# Fitting a helical minibinder to the loops of an F5/8 type C domain

The site on this F5/8 type C domain-containing protein poses an awkward chemical problem. It consists of loops made mostly of small or polar residues, with one aspartate and one methionine. There is little hydrophobic surface to bury, and any polar group that a binder covers needs compensation for the water it loses.

Target sequence: MVRTYEPIYDVNYRIVGWMLIPMELDISDGNPSEPIEVEGLRFHTWEVFTNASTSNVTVVMQISQDGSNWTDVASWTGTGNSGIQPQVDRKIRYVRFNPTSMGDATSVKVKYSAQT

Starting binder, 71 residues: SREEALARFMEAVMKHARKAKKEGRITKEEMERLRDEARRFFEAGETEEALELLRRTLPEESYQALRPYLQ

Here is the predicted structure of the unmutated complex.
């Protein structure tokens, strides 16, 4: 997965931060996404897209400092599109998205972005 | 409620379908057809048609595990 960053500028055109250009994560197989190293990024934004219709999908945003021990910090449960989930304001080293319930979906994708 | 029963049935069907797909016993296309047809047969109350769909699409052990959902 290619991570590409875009600078954030102030009104005087100085770089004051960095934003990860949105990544699409395909978790349709029911496994957690591959861990993404996000050290240095504080504000995390995600949105779920799924074709579930009759049974809910649950996607959990999980964080880790070591890539092995994971803590749940946010989740969404539903069908269709989640809309933009509440932005998570945390300094973390790794993030992943875990579809702990797939419902009746054959497709579950997460669009993820973050910034300093 | 009937909506809750549909949801439980479809969740169970898709758990078995995903497992079968991961094991190479059905294709993605077969899984998607199963999803749509199982929902339609359940909604129409067409129990025998749903059972035959499950039997011809999924491994025998999955079919047997899913039969109680159509009682």
């Amino acid at each position: 997965m290619v991570r590409t960053y875009e600078p954030i500028y102030d009104v005087n055109y100085r770089i004051v931060g960095w934003m990860l250009i949105p990544m699409e994560l395909d978790i349709s197989d029911g496994n957690p996404s591959e861990p993404i190293e996000v050290e240095g990024l504080r504000f995390h934004t995600w949105e779920v897209f799924t074709n579930a219709s009759t049974s809910n999908v649950t996607v959990v945003m999980q964080i880790s400092q070591d890539g092995s021990n994971w803590t749940d910090v946010a989740s969404w449960t539903g069908t269709g599109n989640s809309g933009i989930q509440p932005q998570v304001d945390r300094k973390i080293r790794y993030v992943r998205f875990n579809p702990t319930s797939m419902g009746d979906a054959t497709s579950v994708k997460v669009k993820y972005s973050a910034q300093t | 409620s009937r909506e809750e029963a549909l949801a439980r049935f479809m969740e169970a069907v898709m758990k078995h379908a995903r497992k079968a797909k991961k094991e190479g016993r059905i294709t993605k296309e077969e899984m998607e057809r199963l999803r749509d047809e199982a929902r339609r047969f359940f909604e129409a109350g067409e129990t025998e048609e749903a059972l035959e769909l499950l039997r011809r699409t999924l491994p025998e052990e999955s079919y047997q595990a899913l039969r109680p959902y159509l009682q």

All structures and binding effects described here are computed, and none is a laboratory measurement.

From binder helix 1, L6 rests against target T54, the A7 backbone hydrogen-bonds to target S55, and M14 lies against target D104. R18 lies along target M102 and hydrogen-bonds to the backbone of target G103 and A105. From helix 2, M31 and E32 touch target T106, and R39 touches target T54. R35 leans on target N51, hydrogen-bonds to the backbone of target N51 and D104, and forms a salt bridge with that aspartate.

Each mutant is made from, and compared with, the parent, meaning the best design at that point. Residues belong to the binder unless marked as the target's.

## 1. M14V/M31L/R39N

The predicted outcome of M14V/M31L/R39N is a large loss of binding. In the parent, these side chains meet target D104, T106 and T54, respectively, whereas the mutant cannot be placed reliably. All three replacements are shorter and may fail to reach the loops, but their effects cannot be separated.

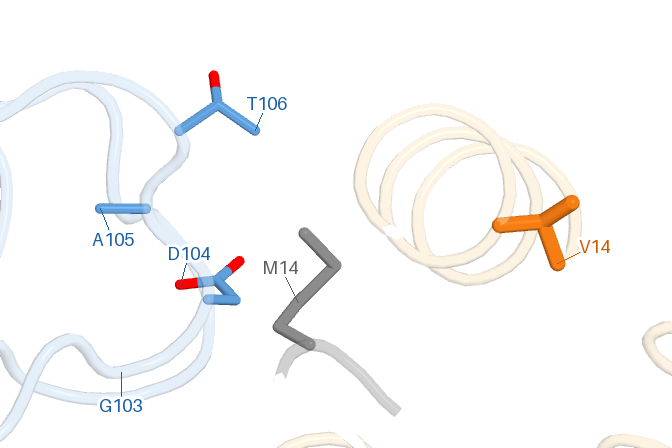
M14V overlaid on the parent's pose, with the old side chain in gray, the new one in orange and target G103 to T106 in blue. These views use one predicted model apiece and draw its polar contacts as dashes; only those that persist from model to model count as bonds in the text.

## 2. E11D

Computed binding for E11D is essentially unaltered. On helix 1, E11 only grazes target S55, S101 and G103, and the shorter aspartate still brushes target S55 and G103. The A7 backbone loses its hydrogen bond to target S55, apparently at little cost. The parent stays.

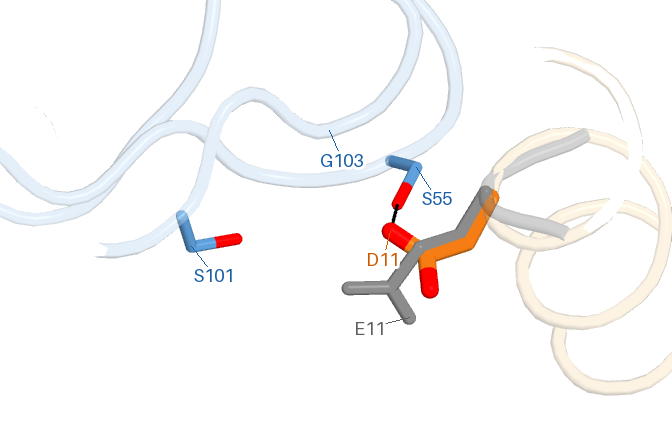
E11D beside target S55, S101 and G103.

## 3. E11D/E32V/R39I

With E11D/E32V/R39I, the binder is predicted to rank above the parent. V32 and I39 keep the helix 2 contacts with target T106 and T54, while M10 and R35 gain packing against target D104.

Threonine carries a methyl group, which may suit a compact hydrophobic neighbor better than a long charged one. Since E11D alone is neutral, the gain probably involves E32V, R39I or both. This mutant becomes the parent.

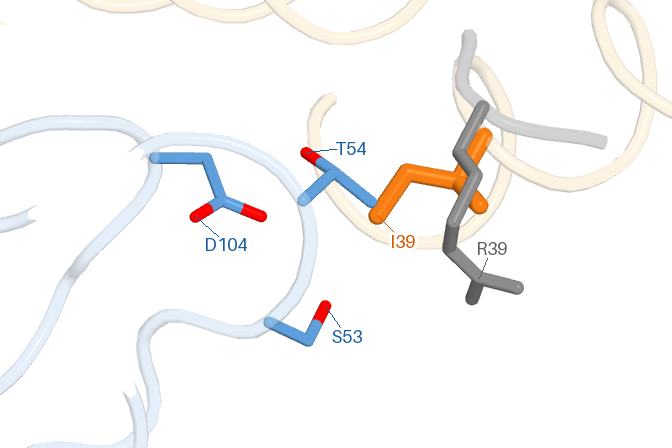
R39I beside target S53, T54 and D104.

## 4. R35A

The modelled outcome of R35A is a large loss of binding. In this parent, R35 hydrogen-bonds to target S53 and the backbone of target N51 and D104, and it pairs with the aspartate's charge. Alanine can do none of this. The binder adopts a different pose, with A35 just brushing target Y9, which suggests that the arginine fixes its position on the loops.

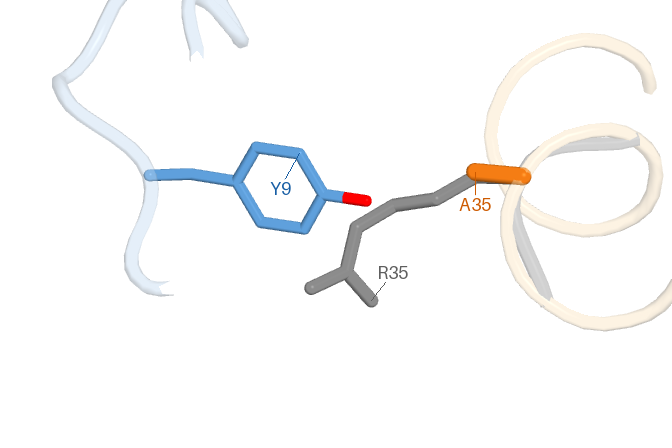
R35A near target Y9, with the parent overlaid on the new pose.

## 5. A7E/R18V/V32P

Computed binding for A7E/R18V/V32P is far weaker, and no dependable complex emerges. Valine cannot reproduce the hydrogen bonds from R18 to the backbone of target M102, G103 and A105. Proline may also distort helix 2 beside target T106, and glutamate may crowd target T54 and S55. Any of these could contribute.

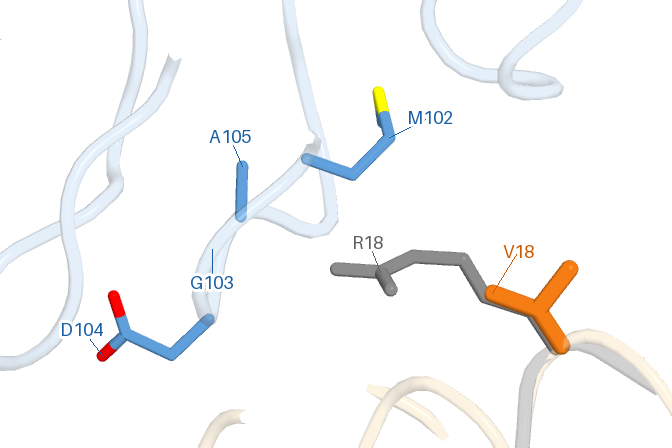
R18V overlaid on the parent's pose, beside target M102 to A105.

## 6. D36E

With D36E, the binder is expected to rank above the parent. Neither residue at this helix 2 position touches the target consistently, and R35 loses its packing against target D104 while keeping the salt bridge, so the contacts do not explain the gain. One possibility is that glutamate, the better helix former, steadies the helix next to R35. D36E is carried forward.

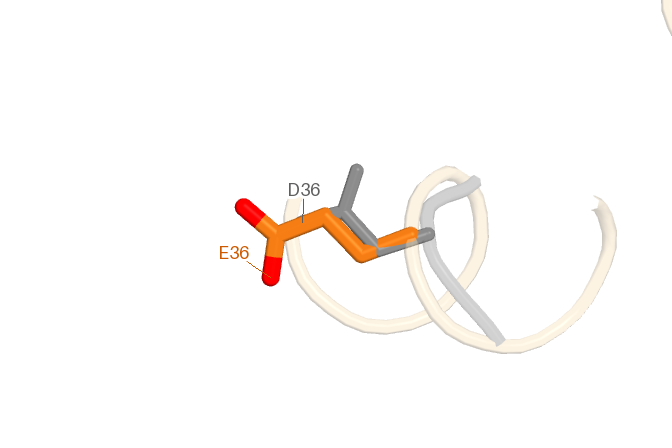
D36E, with no target residue close enough to be drawn.

## 7. A7T/D11L/R18I

The predicted result of A7T/D11L/R18I is a severe loss of binding. In the parent, these helix 1 residues face target S55 and the loop around target G103, but the mutant has no well-defined placement. Losing the hydrogen bonds of R18 is a plausible cause, though the other substitutions cloud the comparison.

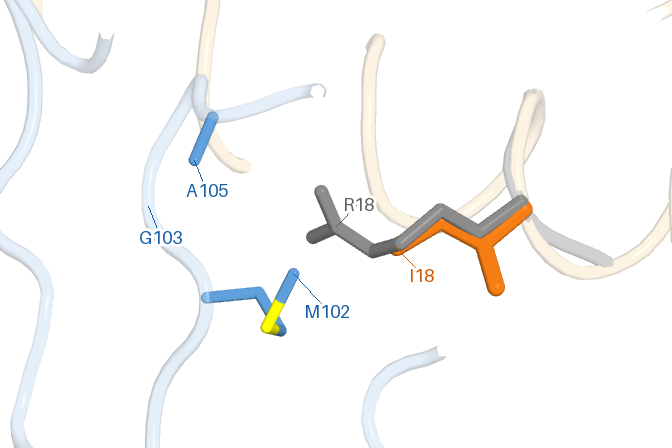
R18I overlaid on the parent's pose, beside target M102, G103 and A105.

## 8. R18M

For R18M, the calculation gives far weaker binding. The contact with target M102 and the hydrogen bonds to target G103 and A105 disappear, and M18 settles against target D29 instead. Methionine is long and flexible but has no side-chain donor, so the loop appears to need arginine's guanidinium group, a good partner for backbone carbonyls.

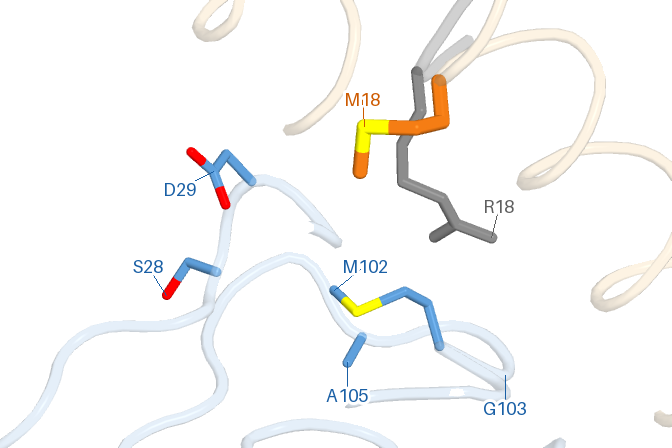
R18M with target S28, D29, M102, G103 and A105.

## 9. R18E

With R18E, the binder is predicted to fall far below the parent, and its position on the target becomes uncertain. Glutamate offers acceptors where arginine donates to the target backbone, and it brings negative charge toward the loop bearing target D104. Polarity alone seems insufficient here.

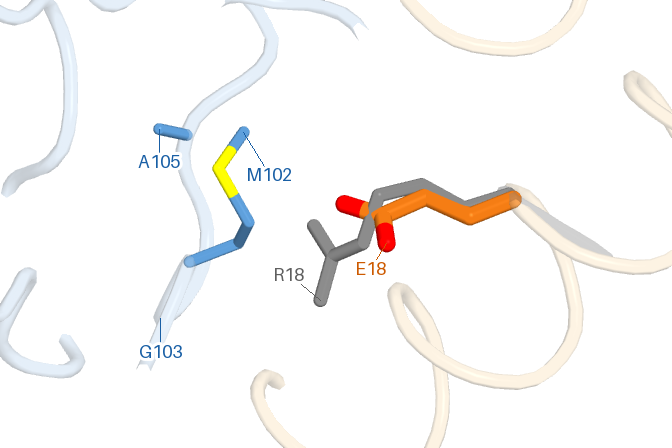
R18E overlaid on the parent's pose, beside target M102, G103 and A105.

## 10. A7H/D11H/R35F

The computed outcome of A7H/D11H/R35F is a large loss of binding, with no trustworthy bound arrangement. Phenylalanine cannot replace the polar links from R35 to target N51, S53 and D104. That fits the R35A result, although histidines near target S55 may add their own penalty.

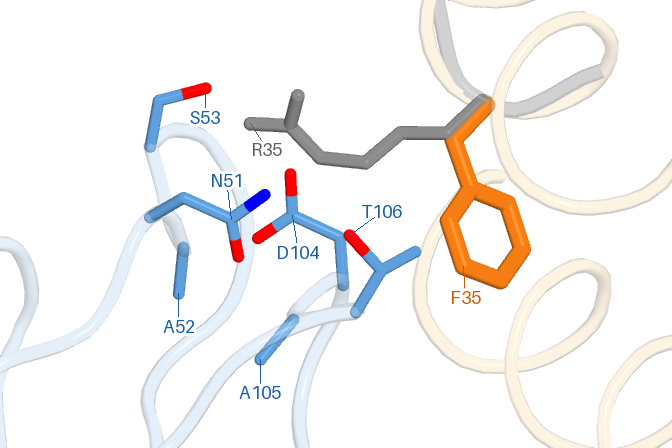
R35F overlaid on the parent's pose, beside target N51 to S53 and D104 to T106.

## 11. A7S

Computed binding for A7S is about the same. A7 sits against target S55, whereas serine hydrogen-bonds to the backbone of target T54. The new bond may only repay the cost of taking the hydroxyl out of water. The parent keeps alanine.

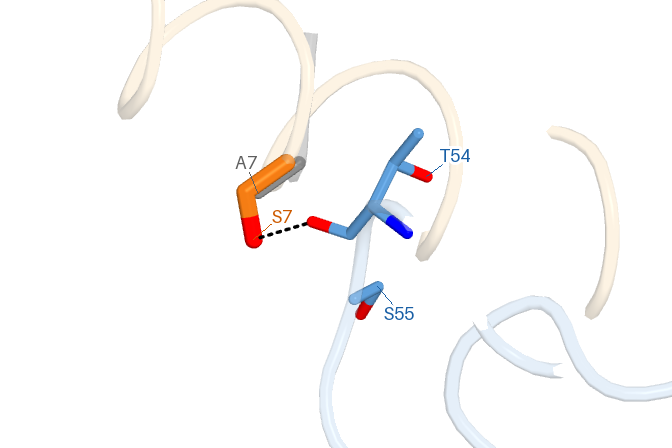
A7S beside target T54 and S55.

## 12. R35Y

With R35Y, the binder is expected to rank far below the parent, and it cannot be positioned with confidence. Tyrosine can donate a hydrogen bond, but its neutral hydroxyl is presumably a poor substitute for a charged group that ties target N51, S53 and D104 together.

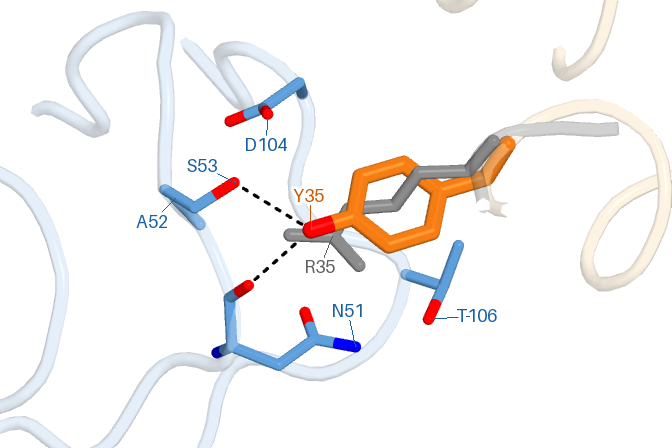
R35Y with target N51, A52, S53, D104 and T106.

## 13. L6R/M14L/R35V

The modelled result of L6R/M14L/R35V is a steep loss of binding. The substitutions put a charge where L6 meets target T54, reshape the side chain against target D104, and remove that aspartate's salt-bridge partner. No clear binding mode remains. Losing R35 could be enough, so this says little about positions 6 and 14.

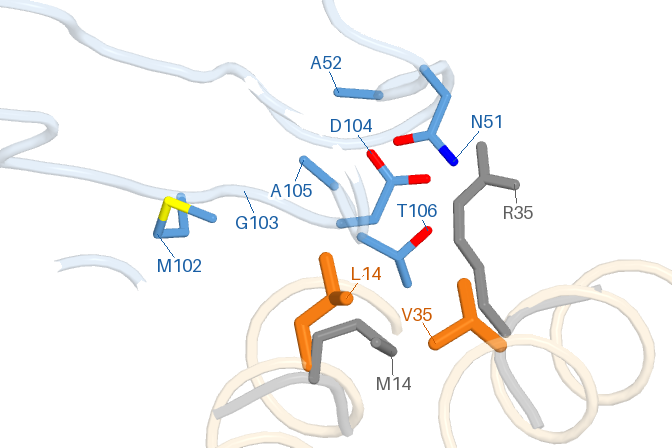
R35V and M14L overlaid on the parent's pose, beside target N51, A52 and M102 to T106.

## 14. R35I

For R35I, computed binding is far weaker, and the geometry of the complex is unresolved. Isoleucine is accommodated at position 39, against target T54, but position 35 faces backbone carbonyls and the carboxylate of target D104. A hydrocarbon would probably leave those groups without a partner.

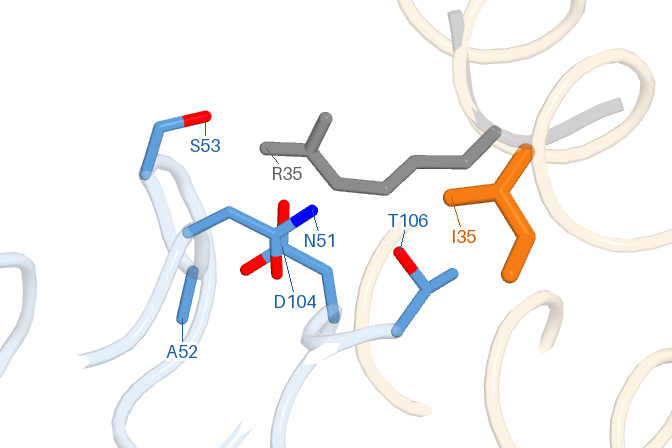
R35I overlaid on the parent's pose, beside target N51, A52, S53, D104 and T106.

## 15. D11E

With D11E, the binder is predicted to rank alongside the parent. Either acid only skims target S55 and G103. The A7 backbone regains its hydrogen bond to target S55, while M10 loses contact with target D104. These changes may offset each other, or both may be minor. D11 stays.

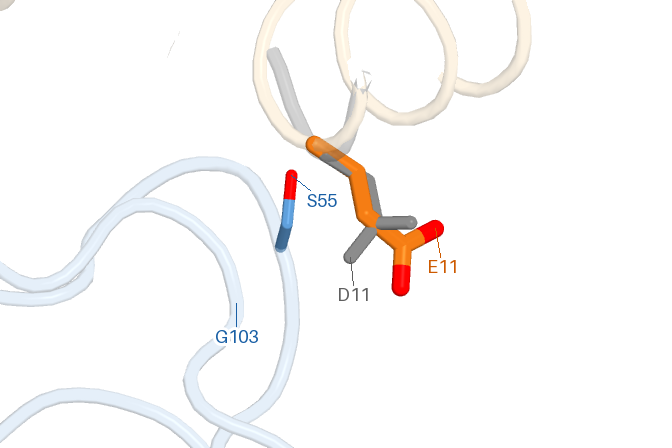
D11E beside target S55 and G103.

## 16. A7F/M14Y/R35H

The predicted outcome of A7F/M14Y/R35H is a large loss of binding, with no reliable placement. Histidine is shorter than arginine and mostly neutral, so it is unlikely to preserve the salt bridge. The aromatic rings at positions 7 and 14 may also crowd target S55 and D104.

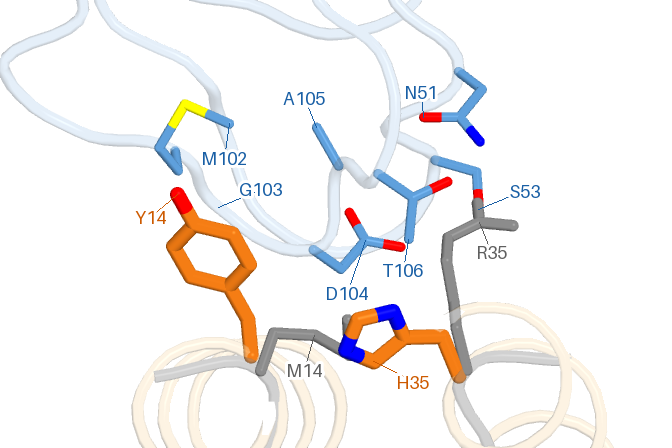
R35H and M14Y overlaid on the parent's pose, beside target N51, S53 and M102 to T106.

## 17. L6Q/A7N/R35F

Computed binding for L6Q/A7N/R35F is far weaker. Amides replace the nonpolar side chains against target T54 and S55, phenylalanine removes the polar links of R35, and no convincing complex results. The single substitutions at position 35 suggest that losing arginine would suffice, leaving the effect of the amides unknown.

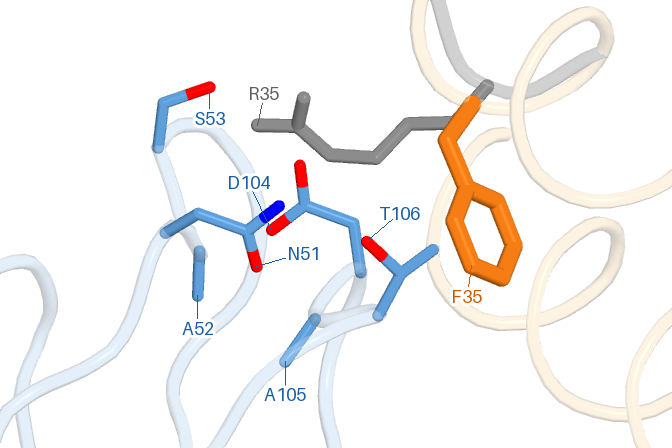
R35F overlaid on the parent's pose, near target N51 to S53 and D104 to T106.

## What this target wants from a binder

The best design overall is mutant 6, which carries E11D/E32V/D36E/R39I. It is predicted to bind far better than the starting design, and its interface is modelled with confidence.

Final sequence: SREEALARFMDAVMKHARKAKKEGRITKEEMVRLREEAIRFFEAGETEEALELLRRTLPEESYQALRPYLQ

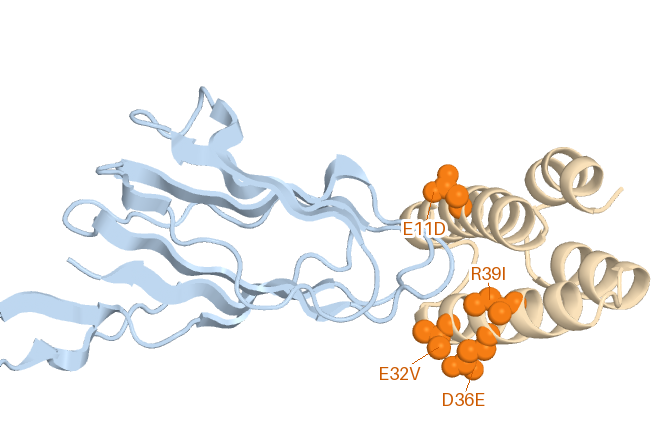
The final complex, with the target in pale blue, the binder in pale orange and the E11D/E32V/D36E/R39I side chains as orange spheres.

Above all, the predictions favor arginine at binder positions 18 and 35. R18 engages the backbone of target G103 and A105, while R35 bridges target N51, S53 and D104. Every mutant lacking either is predicted to bind far more weakly, probably because these loops need reach, hydrogen-bond donors and positive charge together.

Around these anchors, the favored design has nonpolar side chains: L6, M10 and I39 against target T54, M10 and M14 against target D104, and M31 and V32 against target T106. The predictions accept alanine or serine at position 7 and either acid at position 11. They prefer glutamate to aspartate at position 36, although it makes no lasting target contact.

They argue against replacing either arginine and against shortening positions 14, 31 and 39 together. Bulky residues at position 7 and proline in helix 2 also deserve caution, though both appear only in mutants that have lost an arginine as well.